Substitutions in an antibody Fv modelled against a Lactobacillaceae antitoxin

Target antitoxin (possibly a single domain of the protein): MTTITTNLDNARHHLNKLTDDIIEFNDHVIVTKPNSENVVIMSEDEFRSWKETLYLLKSEENRQALNKSIDQLKSVSIKTLSAADWHRLND

Starting Fv: VH: EVQLVESGGGLVQPKGSLKLSCAASGFIFLLNEMNWVRQAPGKGLEWVARIDLKMHNYATYYADSVKDRFTISRDDSQSMLYLQMNNLKTEDTAMYYCVRSLPFLIQLLLGDDKNYWGQGTLVTVSA VL: DIQMTQSTSSLSASLGDRVTISCRASQDIYNVVNWYQQKPDGTVKVLIYYSSILASGVPSRFSGSGSGTDYSLTISNLEQEDIATYFCQQDRRYTWTFGGGTKLEIK

Predicted structure:
Amino acid sequence: MTTITTNLDNARHHLNKLTDDIIEFNDHVIVTKPNSENVVIMSEDEFRSWKETLYLLKSEENRQALNKSIDQLKSVSIKTLSAADWHRLND
Amino acid sequence: EVQLVESGGGLVQPKGSLKLSCAASGFIFLLNEMNWVRQAPGKGLEWVARIDLKMHNYATYYADSVKDRFTISRDDSQSMLYLQMNNLKTEDTAMYYCVRSLPFLIQLLLGDDKNYWGQGTLVTVSA
Amino acid sequence: DIQMTQSTSSLSASLGDRVTISCRASQDIYNVVNWYQQKPDGTVKVLIYYSSILASGVPSRFSGSGSGTDYSLTISNLEQEDIATYFCQQDRRYTWTFGGGTKLEIK
């Protein structure tokens, strides 16, 4: 799969081939318009797959950020980590 | 820091086999297309193989020179890329690089630099 | 396969010069072109991706341009550290192909 760029006239004149190529090769197409008001064409399946994948990655990053903060607190002082300190982390 | 560390290179006889590995860190491995590129001594760069994402069924592509002899694979849970090389020939002698890539649209969405190269691992095929 | 041709295999220039390296594709590749620098020690890094986008950490004296089948890399104000071999590479379809490389030397 690749990202390619074409202008609006080319997209309009070759839409059938362009969309057939998107399906066959899984291309992402940027269609240029004046004033950088560009649009993107991709298959519906590709769009859905990316939406799912990015959603799962957001959740993983949030979990990883939380675990990293807990590890940093533990490494600061194991001997002095009181219930109050632990509750402050979890508040 | 993005890191790609190749290993598994060495000296091997013709018709022999080797398996190369590439350990990846510092980026979201499962979102990246992964590639092997080689450079024979004193020669230019030659693309060897690519493996796509899980969402594209891990589709694989090979240069004609290695098709049916080499197998690219990946382990997303370990962030590892592999190249199984069978029936090796003297013309397979090269430095082998692990290379990651993203399509431009995905690079824009993630705000990530596109291509990073490992330092390479040397494969020498000699009688 | 799409062939990438760098017609100049080696190039000598002076410090401070402006150098342009050309690359031609055998068919339209819609700006899906990358430029790489390989230092004499063999390390490779991306300079330019998608024809004209400067990669992070690359000095602004590097620039890329082109469309269709004709692309170029320009280095302005040449510096000693720019001694390297420069490759263009296409990523339009399933396979990558590289140009033959242009070795840059400082005279």

The site comprised the target's N-terminal M1, the strand from T2 to T5, nearby strand residues H28, I30 and V40, a patch spanning D21 to D27, and a helical face running from E46 through W50 to L57. Initially, VH covered the helical face and reached the strands with CDR-H3, while VL lay against T3 to T5, F25 and D27.

All structures and outcomes were computed, so every statement about binding is a prediction and not a measurement. Numbering is sequential along each chain. Antibody residues carry VH or VL, and unprefixed residues belong to the target. Each variant was built on and compared with the baseline, the best design up to that point.

The first variant combined VH R50Y, VH L105V and VL V32A. VH R50 had no lasting contact, VH L105 lay against T3, H28 and V40 with a backbone hydrogen bond to T3, and VL V32 touched I4. The combination was predicted to be helpful and became the baseline. In a shifted pose, VH Y50 and VH E33 hydrogen-bonded to the M1 backbone, VH V105 moved to W50, and VL A32 only grazed T3 and I4. Better enclosure of the N terminus may have outweighed the lost hydrogen bonds to T3, although no substitution could be credited alone.

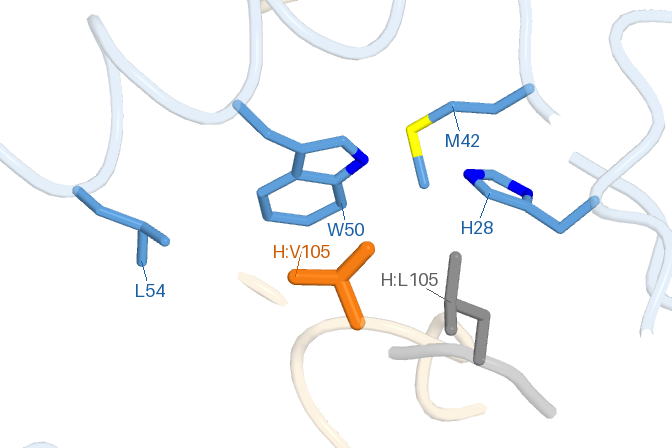
VH L105V near target H28, M42, W50 and L54, with the old binder laid onto the new pose (old side chain gray, new orange, target residues blue). Only one of the repeated predictions is pictured each time, with dashes for its possible hydrogen bonds; a bond that most other predictions lack is treated as absent in the text.

VH P103F and VH F104M altered neighboring CDR-H3 residues. The proline had contacted M1 and W50, and the phenylalanine T3, H28, I30 and V40. The variant ranked lower and was dropped. It could not be placed reliably on the target, perhaps because losing the rigid proline unsettled the loop.

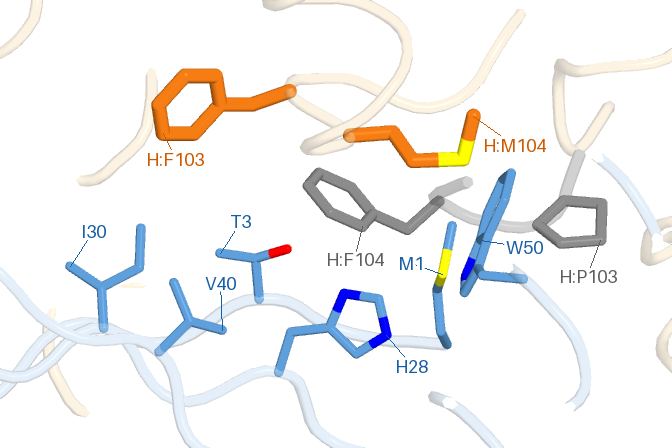
VH P103F and VH F104M with target M1, T3, H28, I30, V40 and W50.

VH D112Q was tested with VL R93A and VL Y94L. VH D112 had no regular contact, VL R93 rested on F25, and VL Y94 lay against M1 and hydrogen-bonded to its backbone. The set was predicted to be damaging and was not kept. The pose moved, VH Q112 remained uninvolved, VL A93 only brushed T2, and VL L94 met M1 and T2 without the hydrogen bond. Loss of that bond and of the F25 contact was a plausible cause.

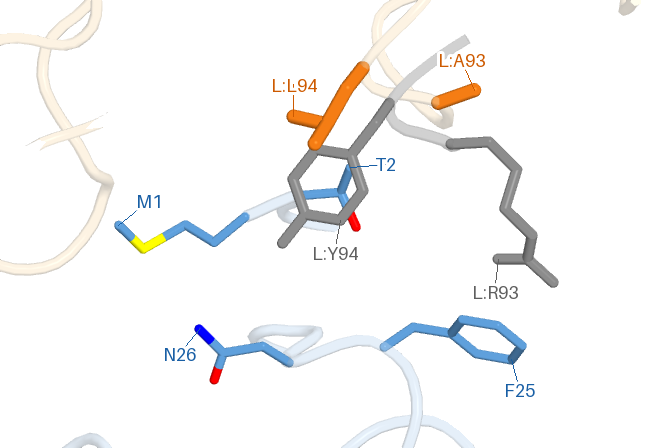
VL R93A and VL Y94L with target M1, T2, F25 and N26.

VH F104L and VL Y30L each exchanged an aromatic residue for leucine. VH F104 had covered T3, H28, I30 and V40, while VL Y30 touched I4 and formed a backbone-to-backbone hydrogen bond with T5. This variant ranked higher, and both substitutions were carried forward. The leucines kept those contacts, and in an adjusted pose VL Y50 reached I30. Smaller hydrophobic side chains may have let the Fv settle more snugly against the strands.

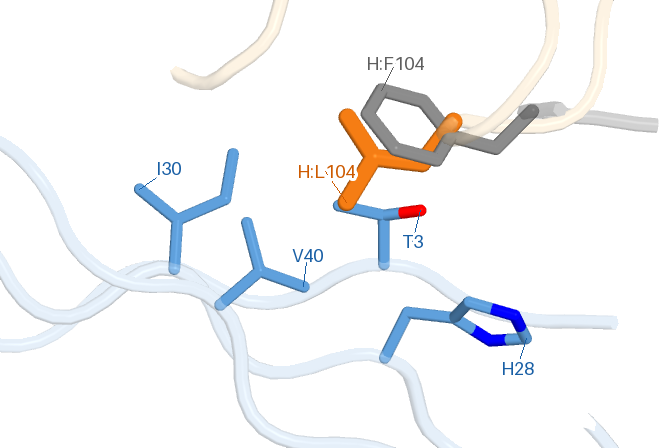
VH F104L with target T3, H28, I30 and V40.

VH Y50H and VL L30V replaced the tyrosine bonded to the M1 backbone and the leucine beside I4 and T5. The pair was predicted to be very harmful, so the baseline stood. No dependable pose emerged. Both replacements were shorter, and either might have failed to reach its partner.

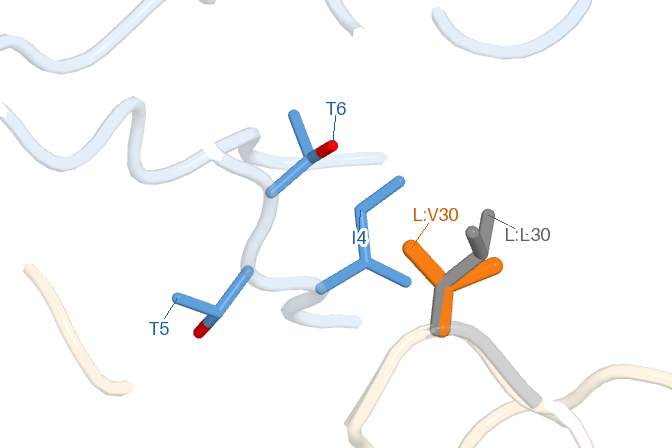
VL L30V near target I4, T5 and T6, with the variant laid onto the earlier design's pose.

VH Y50T was combined with VH D52I, where the aspartate had only skimmed M1 and the tyrosine held its backbone. The variant ranked far lower and was discarded. Its placement was again uncertain. Losing VH Y50 was common to this variant and the previous one, suggesting that the tyrosine mattered, though neither isolated it.

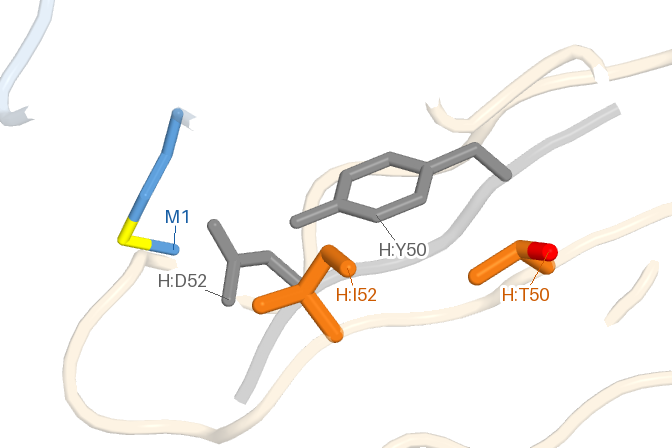
VH Y50T and VH D52I with target M1.

VH S101E and VL V33F changed residues that made no sustained contact with the target. Together they were predicted to be advantageous and entered the baseline. Neither new residue engaged the target, so the contacts did not explain the gain. An indirect effect on loop shape was possible.

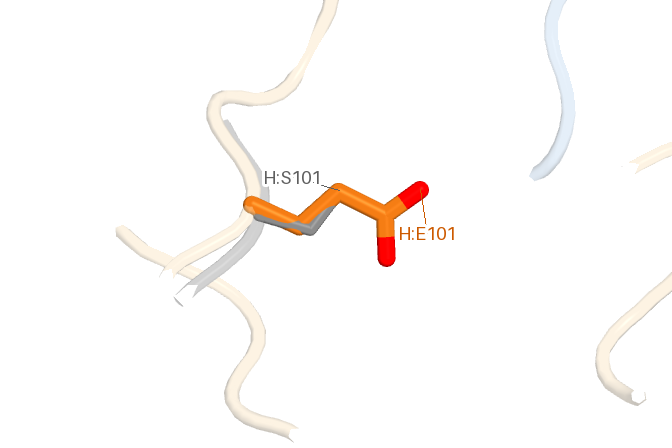
VH S101E, with no target residue close enough to be drawn.

VH L102A shortened a CDR-H3 side chain that also lacked a stable target contact. The substitution was predicted to be helpful and was retained. The alanine gained no contact, but removing bulk may have eased the positioning of the adjacent residues VH P103 to VH I106.

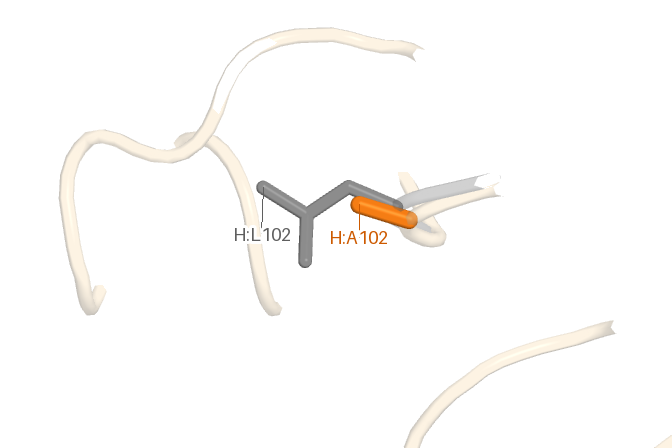
VH L102A, with no target residue near enough to be drawn.

VH E33F replaced a glutamate that lay against M1 and hydrogen-bonded to its backbone. It was predicted to be tolerated, with essentially no change in rank, and the glutamate stayed. Phenylalanine touched M1 without the bond, implying that this bond was dispensable or that nonpolar contact compensated for it.

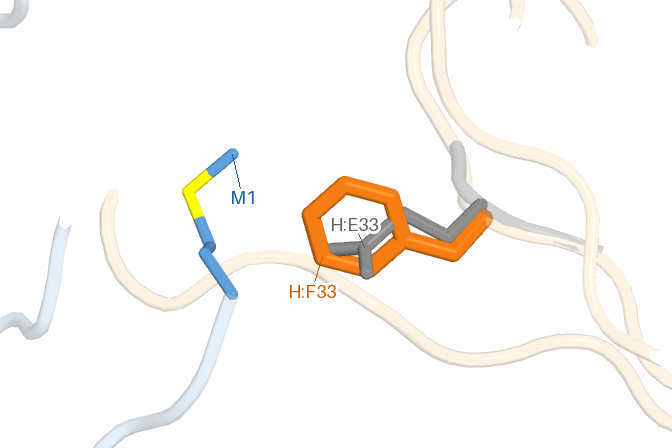
VH E33F with target M1.

VH M55R was paired with VL I29N. The methionine had rested on S49 and W50, and the isoleucine had marginal contact with I4. The prediction was that the pair was strongly damaging, and it was rejected. Yet VH R55 formed a salt bridge with E46 and a hydrogen bond with S49 while still touching W50, and VL N29 still grazed I4. The contacts gave no clear explanation. Burying a charge could have been costly, or asparagine could have weakened the hydrophobic support of CDR-L1.

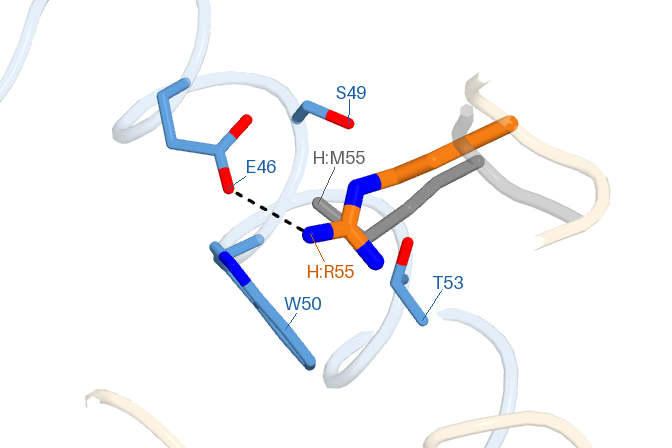
VH M55R with target E46, S49, W50 and T53.

VH L104S and VL L30F changed the leucine over T3, H28, I30 and V40 and the leucine alongside I4 and T5. This variant ranked much lower, leaving the baseline in place. The serine made only faint contact with M1 and T3. VH V105 moved to I30 and V40, and both it and VH P103 left W50. VL F30 kept I4 but lost the T5 backbone bond. Serine was probably too small and polar for the strand surface, though the VL change may have contributed.

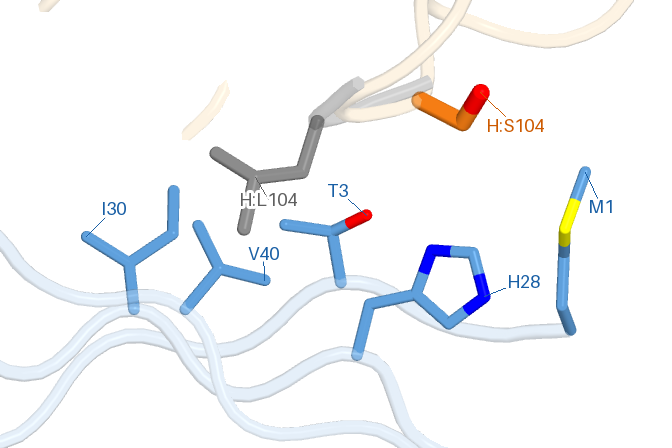
VH L104S with target M1, T3, H28, I30 and V40.

VH E33R and VH L104W enlarged the glutamate bonded to M1 and the same leucine on the strands. They were predicted to be highly harmful and were not adopted. The pose changed, with the tryptophan touching T3, I30, V40 and M42 but not H28. VH R33 scarcely reached M1, and VL Y94 no longer lay against it. Tryptophan may have been too bulky, and arginine may have been unfavorable near the positively charged N terminus.

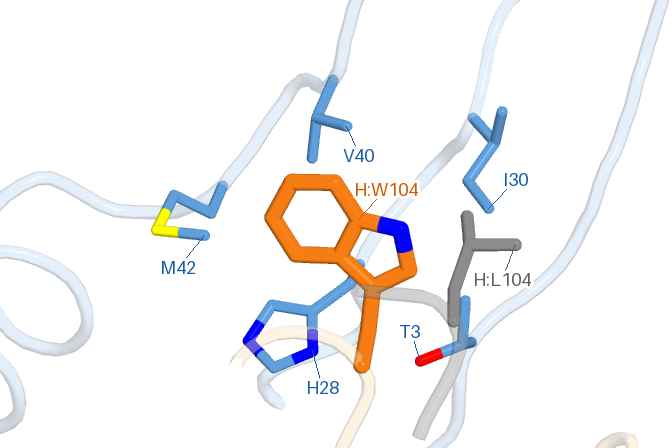
VH L104W with target T3, H28, I30, V40 and M42.

VH L31F and VL A32G replaced a leucine touching L57 and an alanine that grazed T3 and I4. The variant ranked lower and was set aside. VH F31 spread across W50, T53, L54 and L57, while VL G32 retained only slight contact with T3. Broader coverage of the helix thus did not ensure a gain, possibly because glycine loosened CDR-L1.

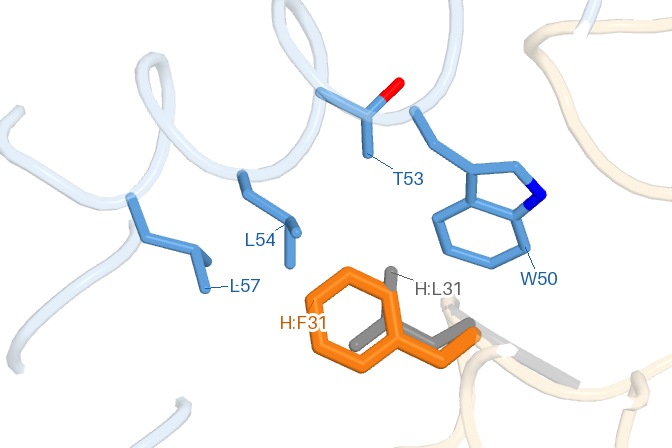
VH L31F near target W50, T53, L54 and L57, with the old binder laid onto the new pose.

VH L110K introduced a charge at a CDR-H3 position with no persistent target contact. The change was predicted to be harmless but offered no clear benefit, and the baseline was unchanged. Lysine also stayed off the target, consistent with a position of little importance to the interface.

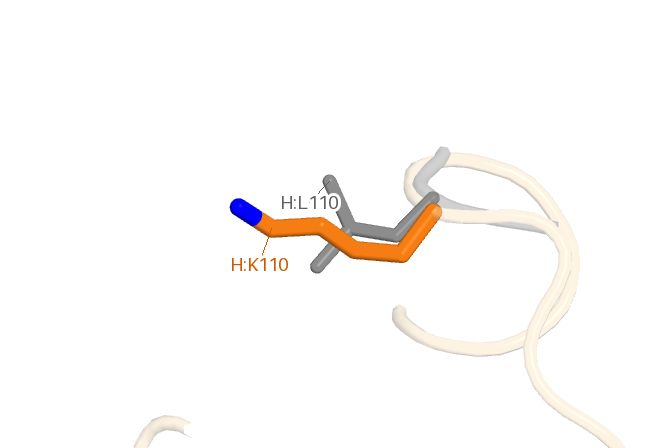
VH L110K, with no target residue within drawing range.

VL Y50L, VL R92N and VL Y94W were made together. VL Y50 had touched T3 and I30, VL R92 had met I4 and formed salt bridges with D21 and D27, and VL Y94 had held M1. The set was predicted to be harmful and was not kept. VL L50 retained only T3, VL N92 just brushed T2, and VL W94 turned to F25. A new backbone hydrogen bond between VL D91 and T2 apparently did not offset the lost charge pairing and packing.

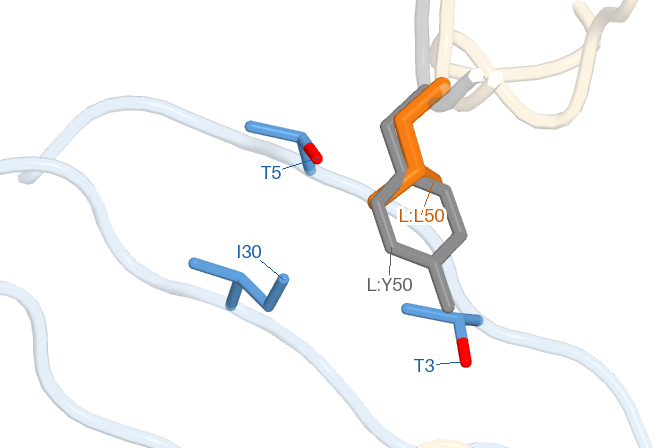
VL Y50L with target T3, T5 and I30.

VL L30F was combined with VL R93P. The leucine had engaged I4 and T5, while the arginine by then formed salt bridges with D21 and D27 and rested on F25. The variant ranked lower and was not carried forward. VL F30 preserved the leucine's contacts, and VL P93 touched T2 and F25. VL D91 gained a backbone bond to T2, but VL R92 lost D21 and VL Y94 lost its packing against M1. Weaker pairing with the acidic patch was a likely reason for the decline.

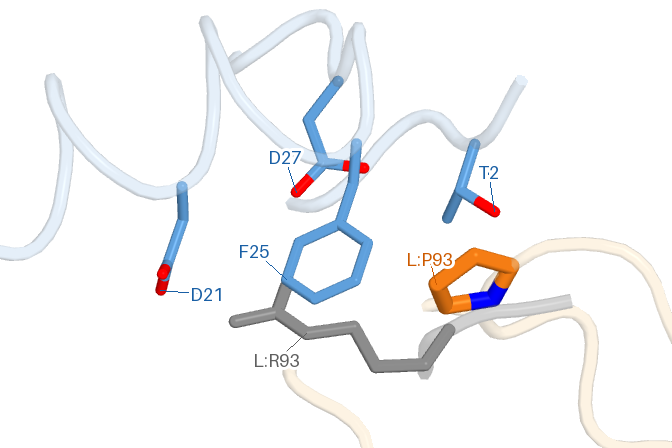
VL R93P with target T2, D21, F25 and D27.

The best design was therefore the baseline established by VH L102A. It carried VH R50Y, S101E, L102A, F104L and L105V, together with VL Y30L, V32A and V33F. It ranked far higher than the starting Fv, and its interface was predicted with confidence.

Final Fv: VH: EVQLVESGGGLVQPKGSLKLSCAASGFIFLLNEMNWVRQAPGKGLEWVAYIDLKMHNYATYYADSVKDRFTISRDDSQSMLYLQMNNLKTEDTAMYYCVREAPLVIQLLLGDDKNYWGQGTLVTVSA VL: DIQMTQSTSSLSASLGDRVTISCRASQDILNAFNWYQQKPDGTVKVLIYYSSILASGVPSRFSGSGSGTDYSLTISNLEQEDIATYFCQQDRRYTWTFGGGTKLEIK

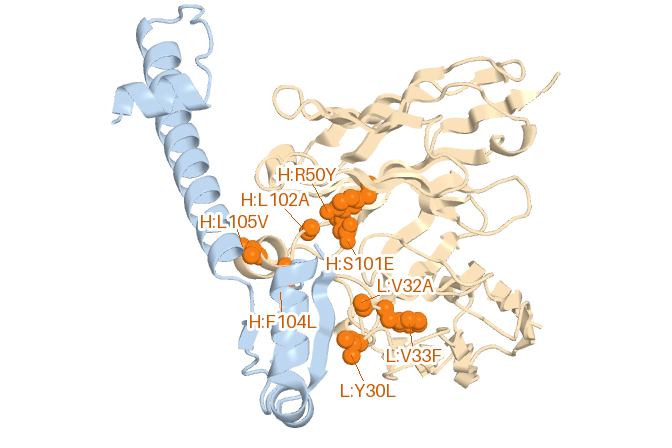
The final complex, with the target pale blue, the binder pale orange and side chains that differ from the start as orange spheres.

Overall, the predictions favored a binder that enclosed M1, with VH Y50 and VL Y94 hydrogen-bonding to its backbone and either glutamate or phenylalanine at VH 33. They favored a medium-sized hydrophobic residue at VH 104 over T3, H28, I30 and V40, and leucine at VL 30 beside I4 and T5. Nonpolar VH L53, M55, P103, V105 and I106 covered W50, while VL R92 and R93 complemented D21 and D27. A small residue was preferred at VH 102, away from direct contact.

The predictions argued against variants that replaced VH Y50 or VH P103, put serine or tryptophan at VH 104, or removed either CDR-L3 arginine. Added salt bridges or wider contact did not guarantee improvement. Because most substitutions were tested in combination, these preferences were inferences, with only those at VH 33, 102 and 110 tested singly.